The target was a DUF4258 domain-containing protein from Paracoccus.

Target sequence: MTRKVIVSDHAILRYLERVGGFDIARLRREIAQRVQAAADVGAGAVVIDGHSFLIDKGEFGPVVVTVLPVGKLPRNLMGGER

Starting minibinder sequence: MSRAEKIFEKFQRTIFELRDYFREQLEAVGSSSPERQSEIYTQQIGSLLSAYEEFVEELEEAEE

Folding the sequences together gives this model.
Amino acid sequence: MTRKVIVSDHAILRYLERVGGFDIARLRREIAQRVQAAADVGAGAVVIDGHSFLIDKGEFGPVVVTVLPVGKLPRNLMGGER
Amino acid sequence: MSRAEKIFEKFQRTIFELRDYFREQLEAVGSSSPERQSEIYTQQIGSLLSAYEEFVEELEEAEE
């Protein structure tokens, strides 16, 4: 039984780039710079325009493992932590 | 038009509105202030994430 169509993350990214005309390379660079700065000081997250980019250790260095709107942070990340 | 197609159409409209808005913002700044350009791209990151989050949320709700 055929279910609903699934739109992949890659398809959305390509859509934003090729149809929307967004400079994805520049956006990635802006994110990477802020994430790197946070990782360099041992922070587990950085907030970019109302979204928390959670950082963990990867096999080859720091990795953004998820992005959450600030109002939806896990309980132990809310409050005075930055 | 299916529910999923209507949800994608709404996402598409949001994306085109964001495209036009941020294009105007970047054109107004030009290359005269890299700091202001970075701020505009920062706002663009948040706006696109919010649009995508709403799109995914609506798709998940439509699966019920």

All structures and binding effects described here were computed with a model, and none was measured.

## Mutant 1: E53→F

In the binder's second helix, E53 hydrogen-bonded to target H51 and lay against P69. With E53→F, predicted binding improved over the starting design. The ring gave up the hydrogen bond but packed against H51, V67 and P69, a largely nonpolar patch that probably suited it better than a carboxylate. The replacement was carried forward.

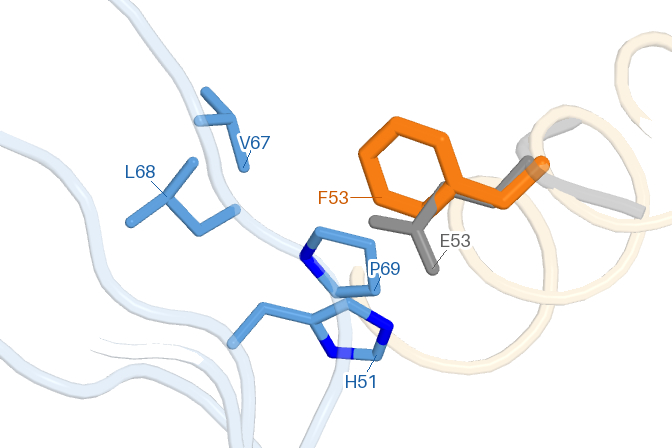
E53→F beside target H51, V67 and P69, with the old side chain in gray, the new one in orange and target residues in blue. Here and below, any dashes link polar atoms that lie close in one sampled model; the text follows the consensus of the predictions, so the two can differ.

## Mutant 2: T42→V

Binder T42, also in helix 2, hydrogen-bonded to target R34. The binder bearing T42→V was predicted to engage the target about as tightly as the best design so far. Valine, similar in shape but lacking the hydroxyl, still rested against R34, and binder E63 gained a hydrogen bond to the backbone of target V5. The bond to R34 seemed dispensable, but threonine stayed.

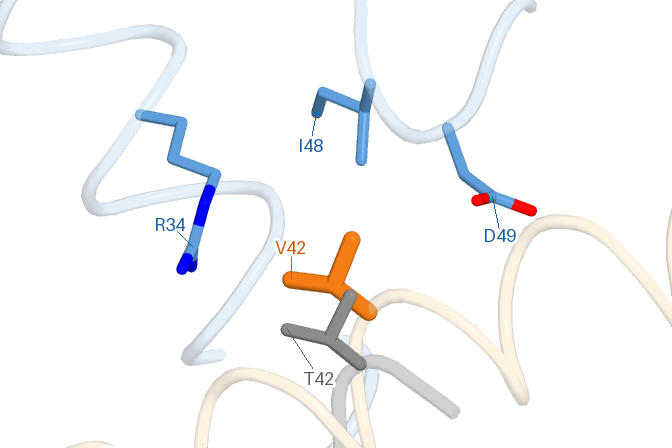
T42→V with target R34, I48 and D49.

## Mutant 3: L48→K

Midway along helix 2, binder L48 leaned on target F22. L48→K appeared to impair predicted binding severely. The model could no longer place the binder confidently, so there were no contacts to interpret. Burying a charge beside an aromatic ring would plausibly be costly.

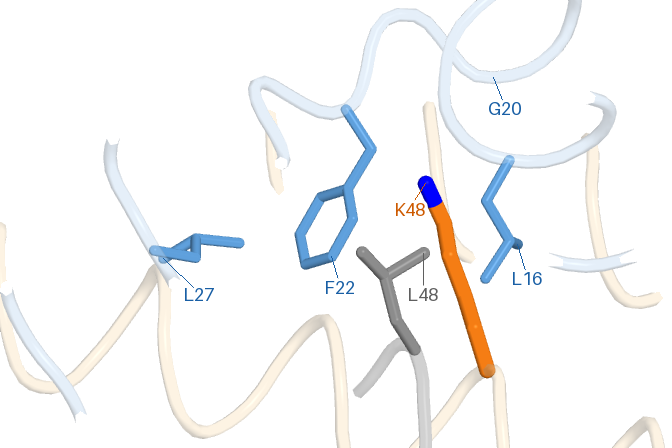
L48→K among target L16, F22 and L27.

## Mutant 4: I15→V

Binder I15, in helix 1, packed against target L16. I15→V gave a binder computed to be on par with the best design so far. Valine kept L16 and also touched target Y15, so the missing methyl group apparently mattered little. It was not adopted.

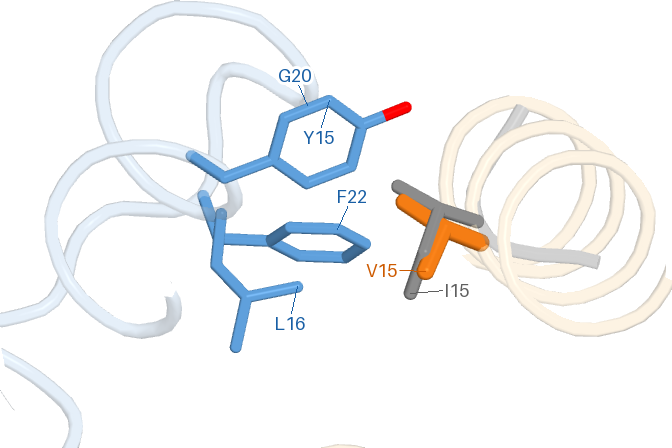
I15→V near target Y15 and L16.

## Mutant 5: E64→K

The binder's last residue, E64, had no lasting contact with the target. With E64→K, predicted binding stayed flat. Lysine found no partner either, as might be expected of a loose terminus. Binder F53 lost its contact with target V67, at no evident cost, and glutamate was retained.

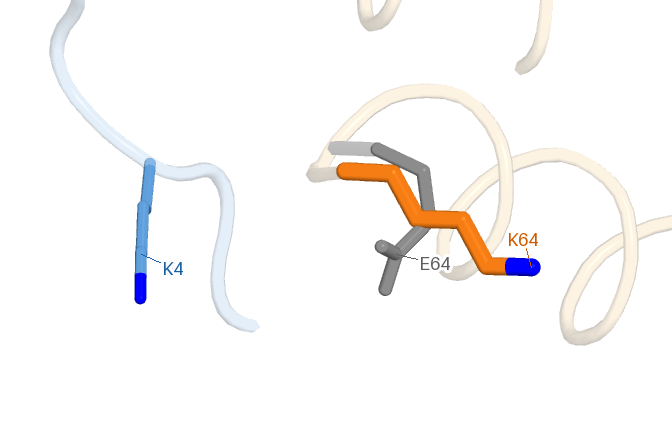
E64→K with target K4.

## Mutant 6: L48→W

L48→W put the largest aromatic side chain in place of the binder leucine that touched target F22. Modelled binding weakened sharply against the best design so far, and no reliable complex emerged. The indole may have been too bulky to fit between the proteins.

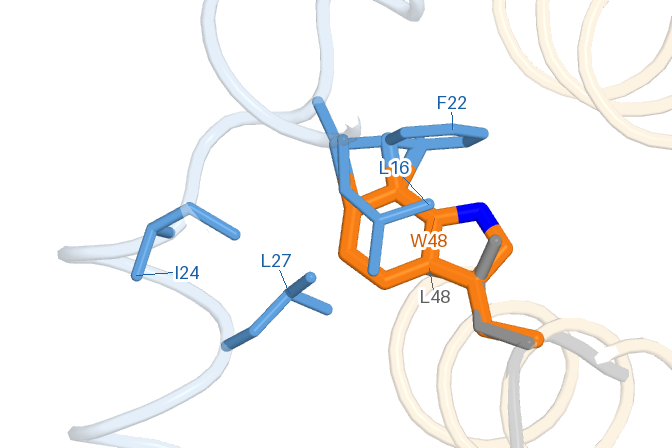
L48→W with target L16, F22 and L27.

## Mutant 7: G46→F

Binder G46, in helix 2, only grazed target D49 and H51. The G46→F mutant was predicted to engage the target far less tightly than the best design so far, and its placement became uncertain. Glycine probably let the helix approach closely here, leaving no room for a ring.

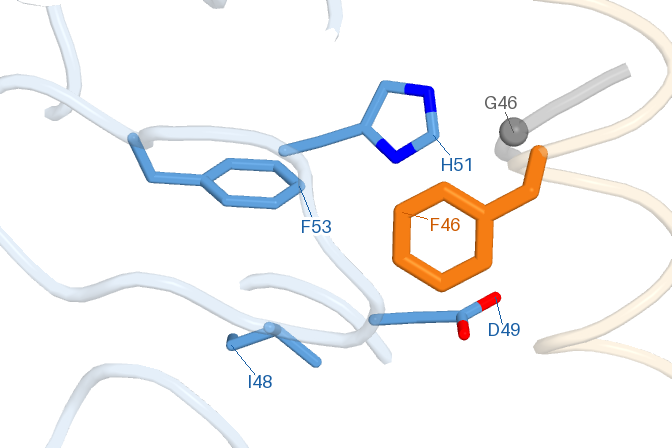
G46→F facing target I48, D49 and H51.

## Mutant 8: T42→Y

T42→Y replaced the binder threonine bonded to target R34 with a large aromatic residue. In the model, this appeared to impair binding. Tyrosine packed against target R34 and I48 without the hydrogen bond. Since valine had lost that bond harmlessly, the size or shape of the ring was the likelier problem.

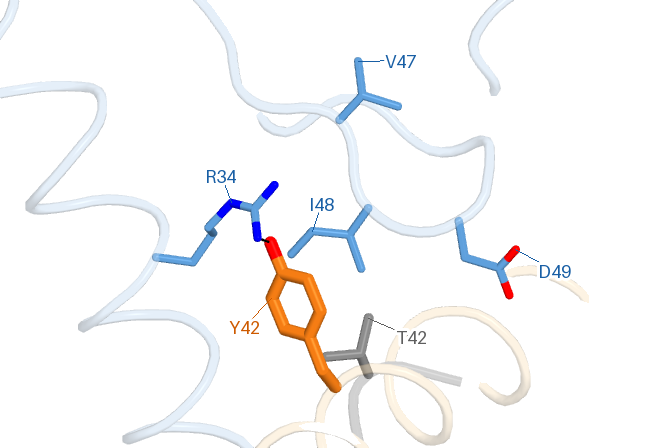
T42→Y beside target R34 and I48.

## Mutant 9: L48→M

L48→M kept a hydrophobic residue of similar size where the binder met target F22. This was predicted to be a much poorer binder than the best design so far, with no dependable binding geometry. Hydrophobicity alone was apparently insufficient, and the flexible, unbranched methionine may have failed to reproduce leucine's shape.

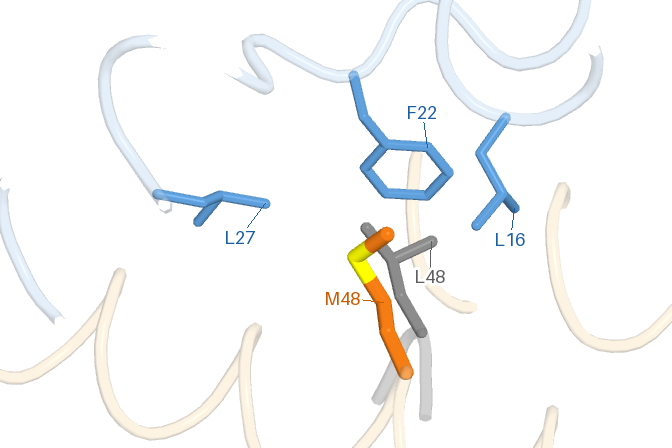
L48→M near target L16, F22 and L27.

## Mutant 10: L48→G

L48→G removed the binder side chain resting on target F22 altogether. Computed binding dropped far below that of the best design so far, and the model settled on no convincing arrangement. Glycine would be expected to leave a cavity and could also destabilize the helix.

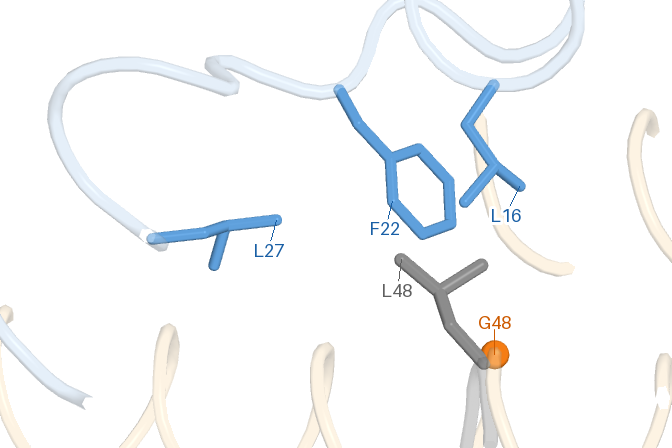
L48→G opposite target L16, F22 and L27.

## Mutant 11: L48→T

L48→T offered target F22 a shorter, partly polar neighbor in place of the binder's leucine. Predicted binding weakened greatly, again without a trustworthy complex. Threonine probably fell short of the ring, and its branching next to the backbone is also less favorable in a helix.

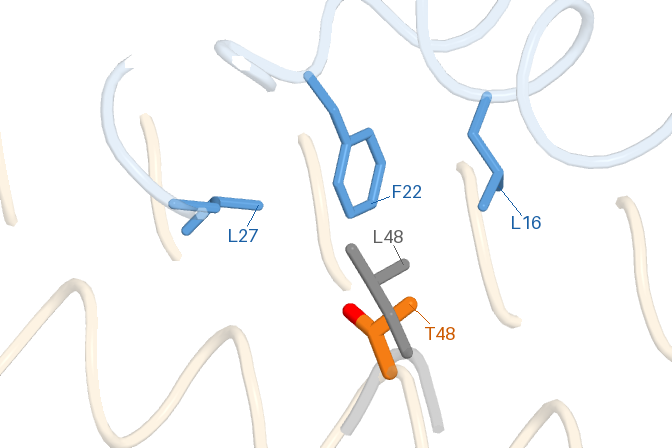
L48→T with target L16, F22 and L27.

## Mutant 12: E60→D

Binder E60, late in helix 2, made no persistent target contact. The binder bearing E60→D was predicted to engage about as tightly as the best design so far. Aspartate also stayed clear of the target, so shortening the side chain presumably changed little. It was not kept.

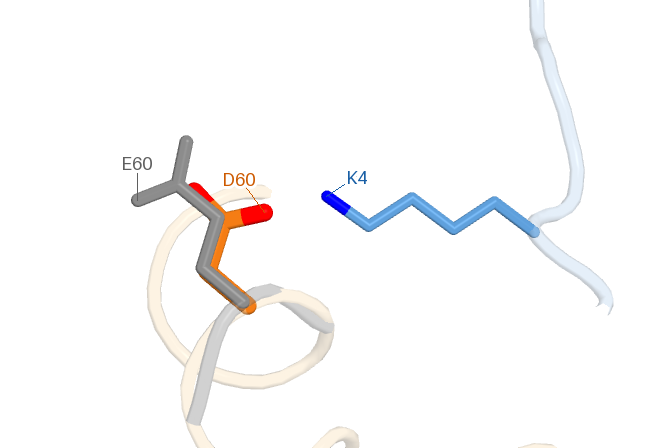
E60→D with target K4.

## Mutant 13: Y41→M

Early in helix 2, binder Y41 lay across target R26, L27 and E30. Y41→M appeared to impair modelled binding badly, and the binder could not be positioned with confidence. A broad, rigid ring can cover both a leucine and the aliphatic stems of charged residues, which methionine probably could not do.

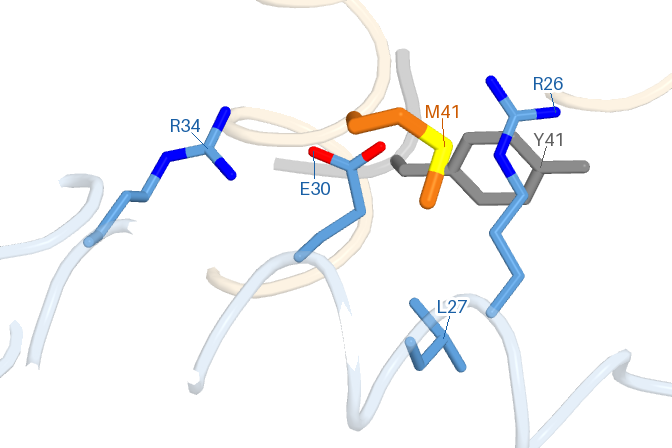
Y41→M against target R26, L27 and E30.

## Mutant 14: Y52→I

Binder Y52, in helix 2, hydrogen-bonded to target D9 and packed on I12. Y52→I was computed to be roughly on par with the best design so far. Isoleucine kept the I12 contact and lost the bond to D9, suggesting that neither the ring nor its hydroxyl was essential. It was not taken further.

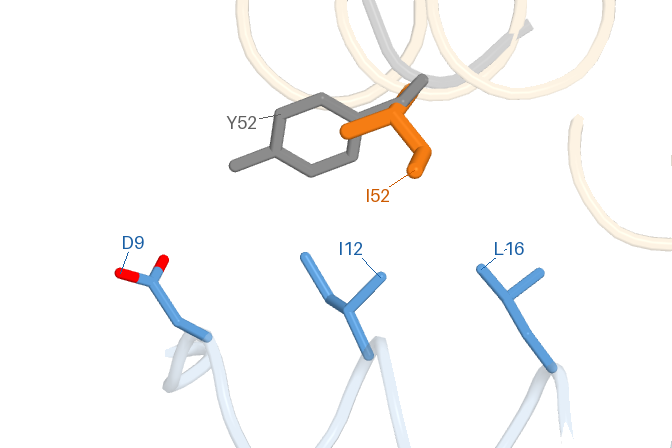
Y52→I near target D9 and I12.

## Mutant 15: Y52→K

Y52→K placed a positive charge where the binder's tyrosine had touched target D9 and I12. Predicted binding went up relative to the best design so far. Lysine formed a salt bridge with D9 while still packing against I12. All three residues tried here touched I12, so the charge pairing was the likely gain. This replacement joined E53→F.

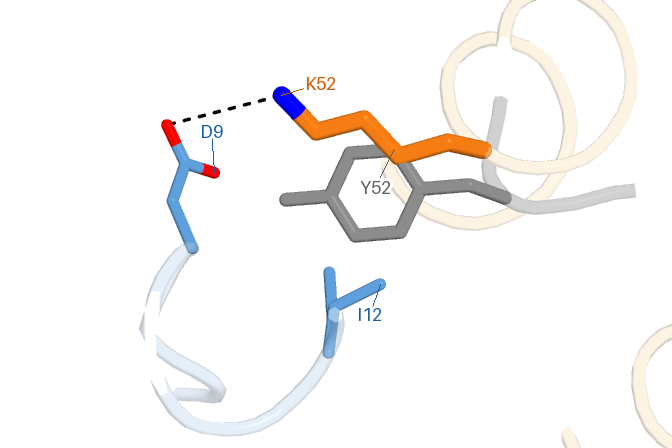
Y52→K with target D9 and I12.

## Mutant 16: E63→N

Near the end of helix 2, binder E63 only brushed target K4. With E63→N, modelled binding improved on the best design so far. Asparagine packed against K4 and hydrogen-bonded to the backbone of target V5. A short, neutral amide may suit that exposed backbone, although glutamate had also bonded there in the T42→V mutant, so the bond alone may not explain the gain. The replacement was kept.

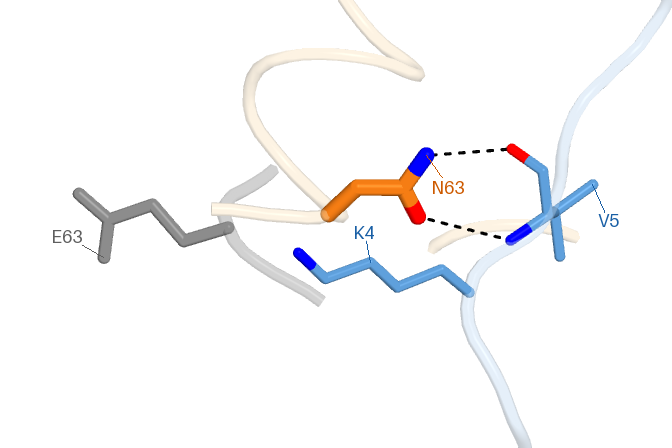
E63→N beside target K4 and V5.

## Mutant 17: Q12→F

Binder Q12, in helix 1, hydrogen-bonded to target Y15. The Q12→F mutant was predicted to engage the target about as tightly as the best design so far. The new ring packed on Y15, while binder F8 left Y15 for target V5 and V7. The exchanged contacts seemed to balance, and glutamine stayed.

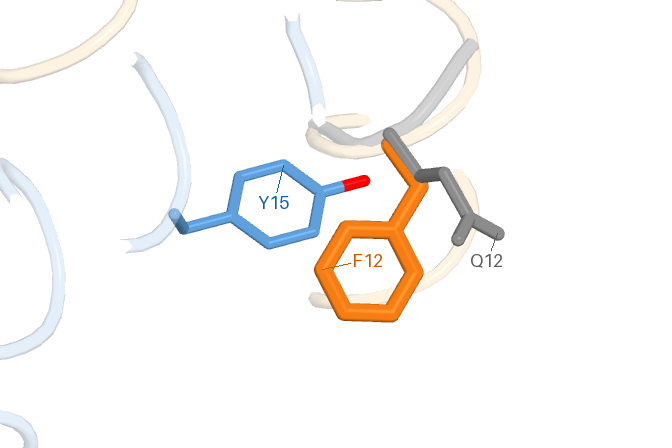
Q12→F next to target Y15.

## Mutant 18: F8→M

Binder F8, a turn earlier in helix 1, rested on target Y15. F8→M appeared to have little effect on predicted binding. Methionine merely skimmed target V5 and V7, and binder Q12 lost its bond to Y15. Those two contacts with Y15 probably contributed little. Phenylalanine was retained.

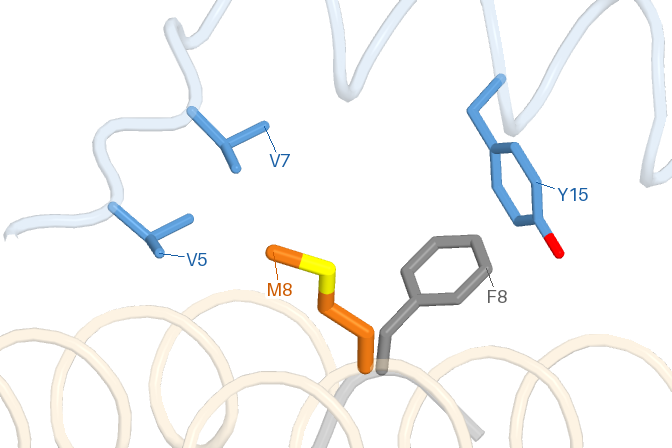
F8→M with target V5, V7 and Y15.

## Mutant 19: L48→F

L48→F set an aromatic ring where the binder's leucine touched target F22. The result was predicted to be a far poorer binder than the best design so far. Phenylalanine packed against target L16, F22 and L27, so the contacts did not explain the loss. Taken with the other replacements here, it suggested a site that required leucine's particular size and shape.

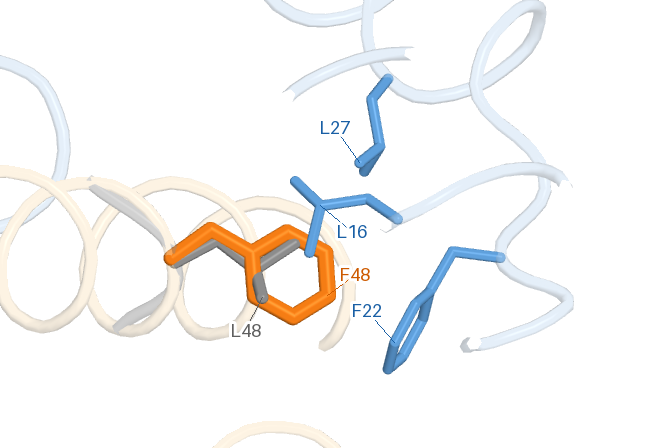
L48→F among target L16, F22 and L27.

## What the predictions favored

The best design overall carried Y52→K/E53→F/E63→N. It was predicted to bind far better than the starting design, with a confidently modelled interface.

Final sequence: MSRAEKIFEKFQRTIFELRDYFREQLEAVGSSSPERQSEIYTQQIGSLLSAKFEFVEELEEANE

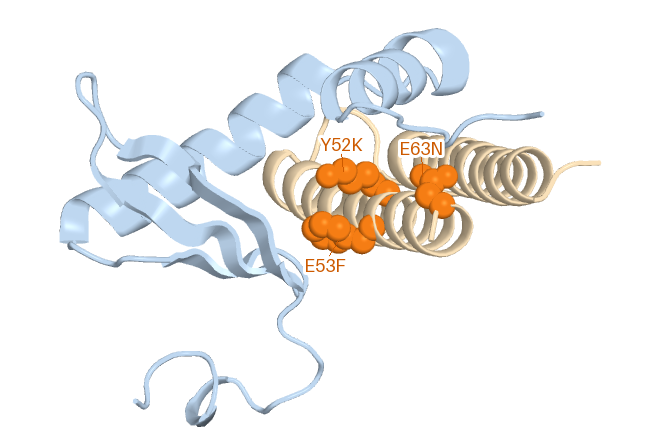
The final complex, with the target in pale blue, the binder in pale orange and side chains that differ from the start as orange spheres.

In these predictions, binder helix 2 carried most of the interface. They favored leucine at binder position 48 against target F22, tyrosine at 41 across target R26, L27 and E30, and glycine at 46, though the last two each faced only one alternative. Binder I45 and L49 supplied further hydrophobic packing but were never varied.

The predicted gains came from matching the chemistry beyond that core: phenylalanine at binder 53 for target H51, V67 and P69, lysine at 52 for target D9 and I12, and asparagine at 63 for target K4 and the V5 backbone. The replacements tried at binder 8, 12, 15, 60 and 64 made little difference, and position 42 accepted either threonine or valine.

The predictions argued against aromatic bulk at binder 42 or 46, against giving up the ring at 41, and against replacing L48, even with a hydrophobic residue that touched more of the target.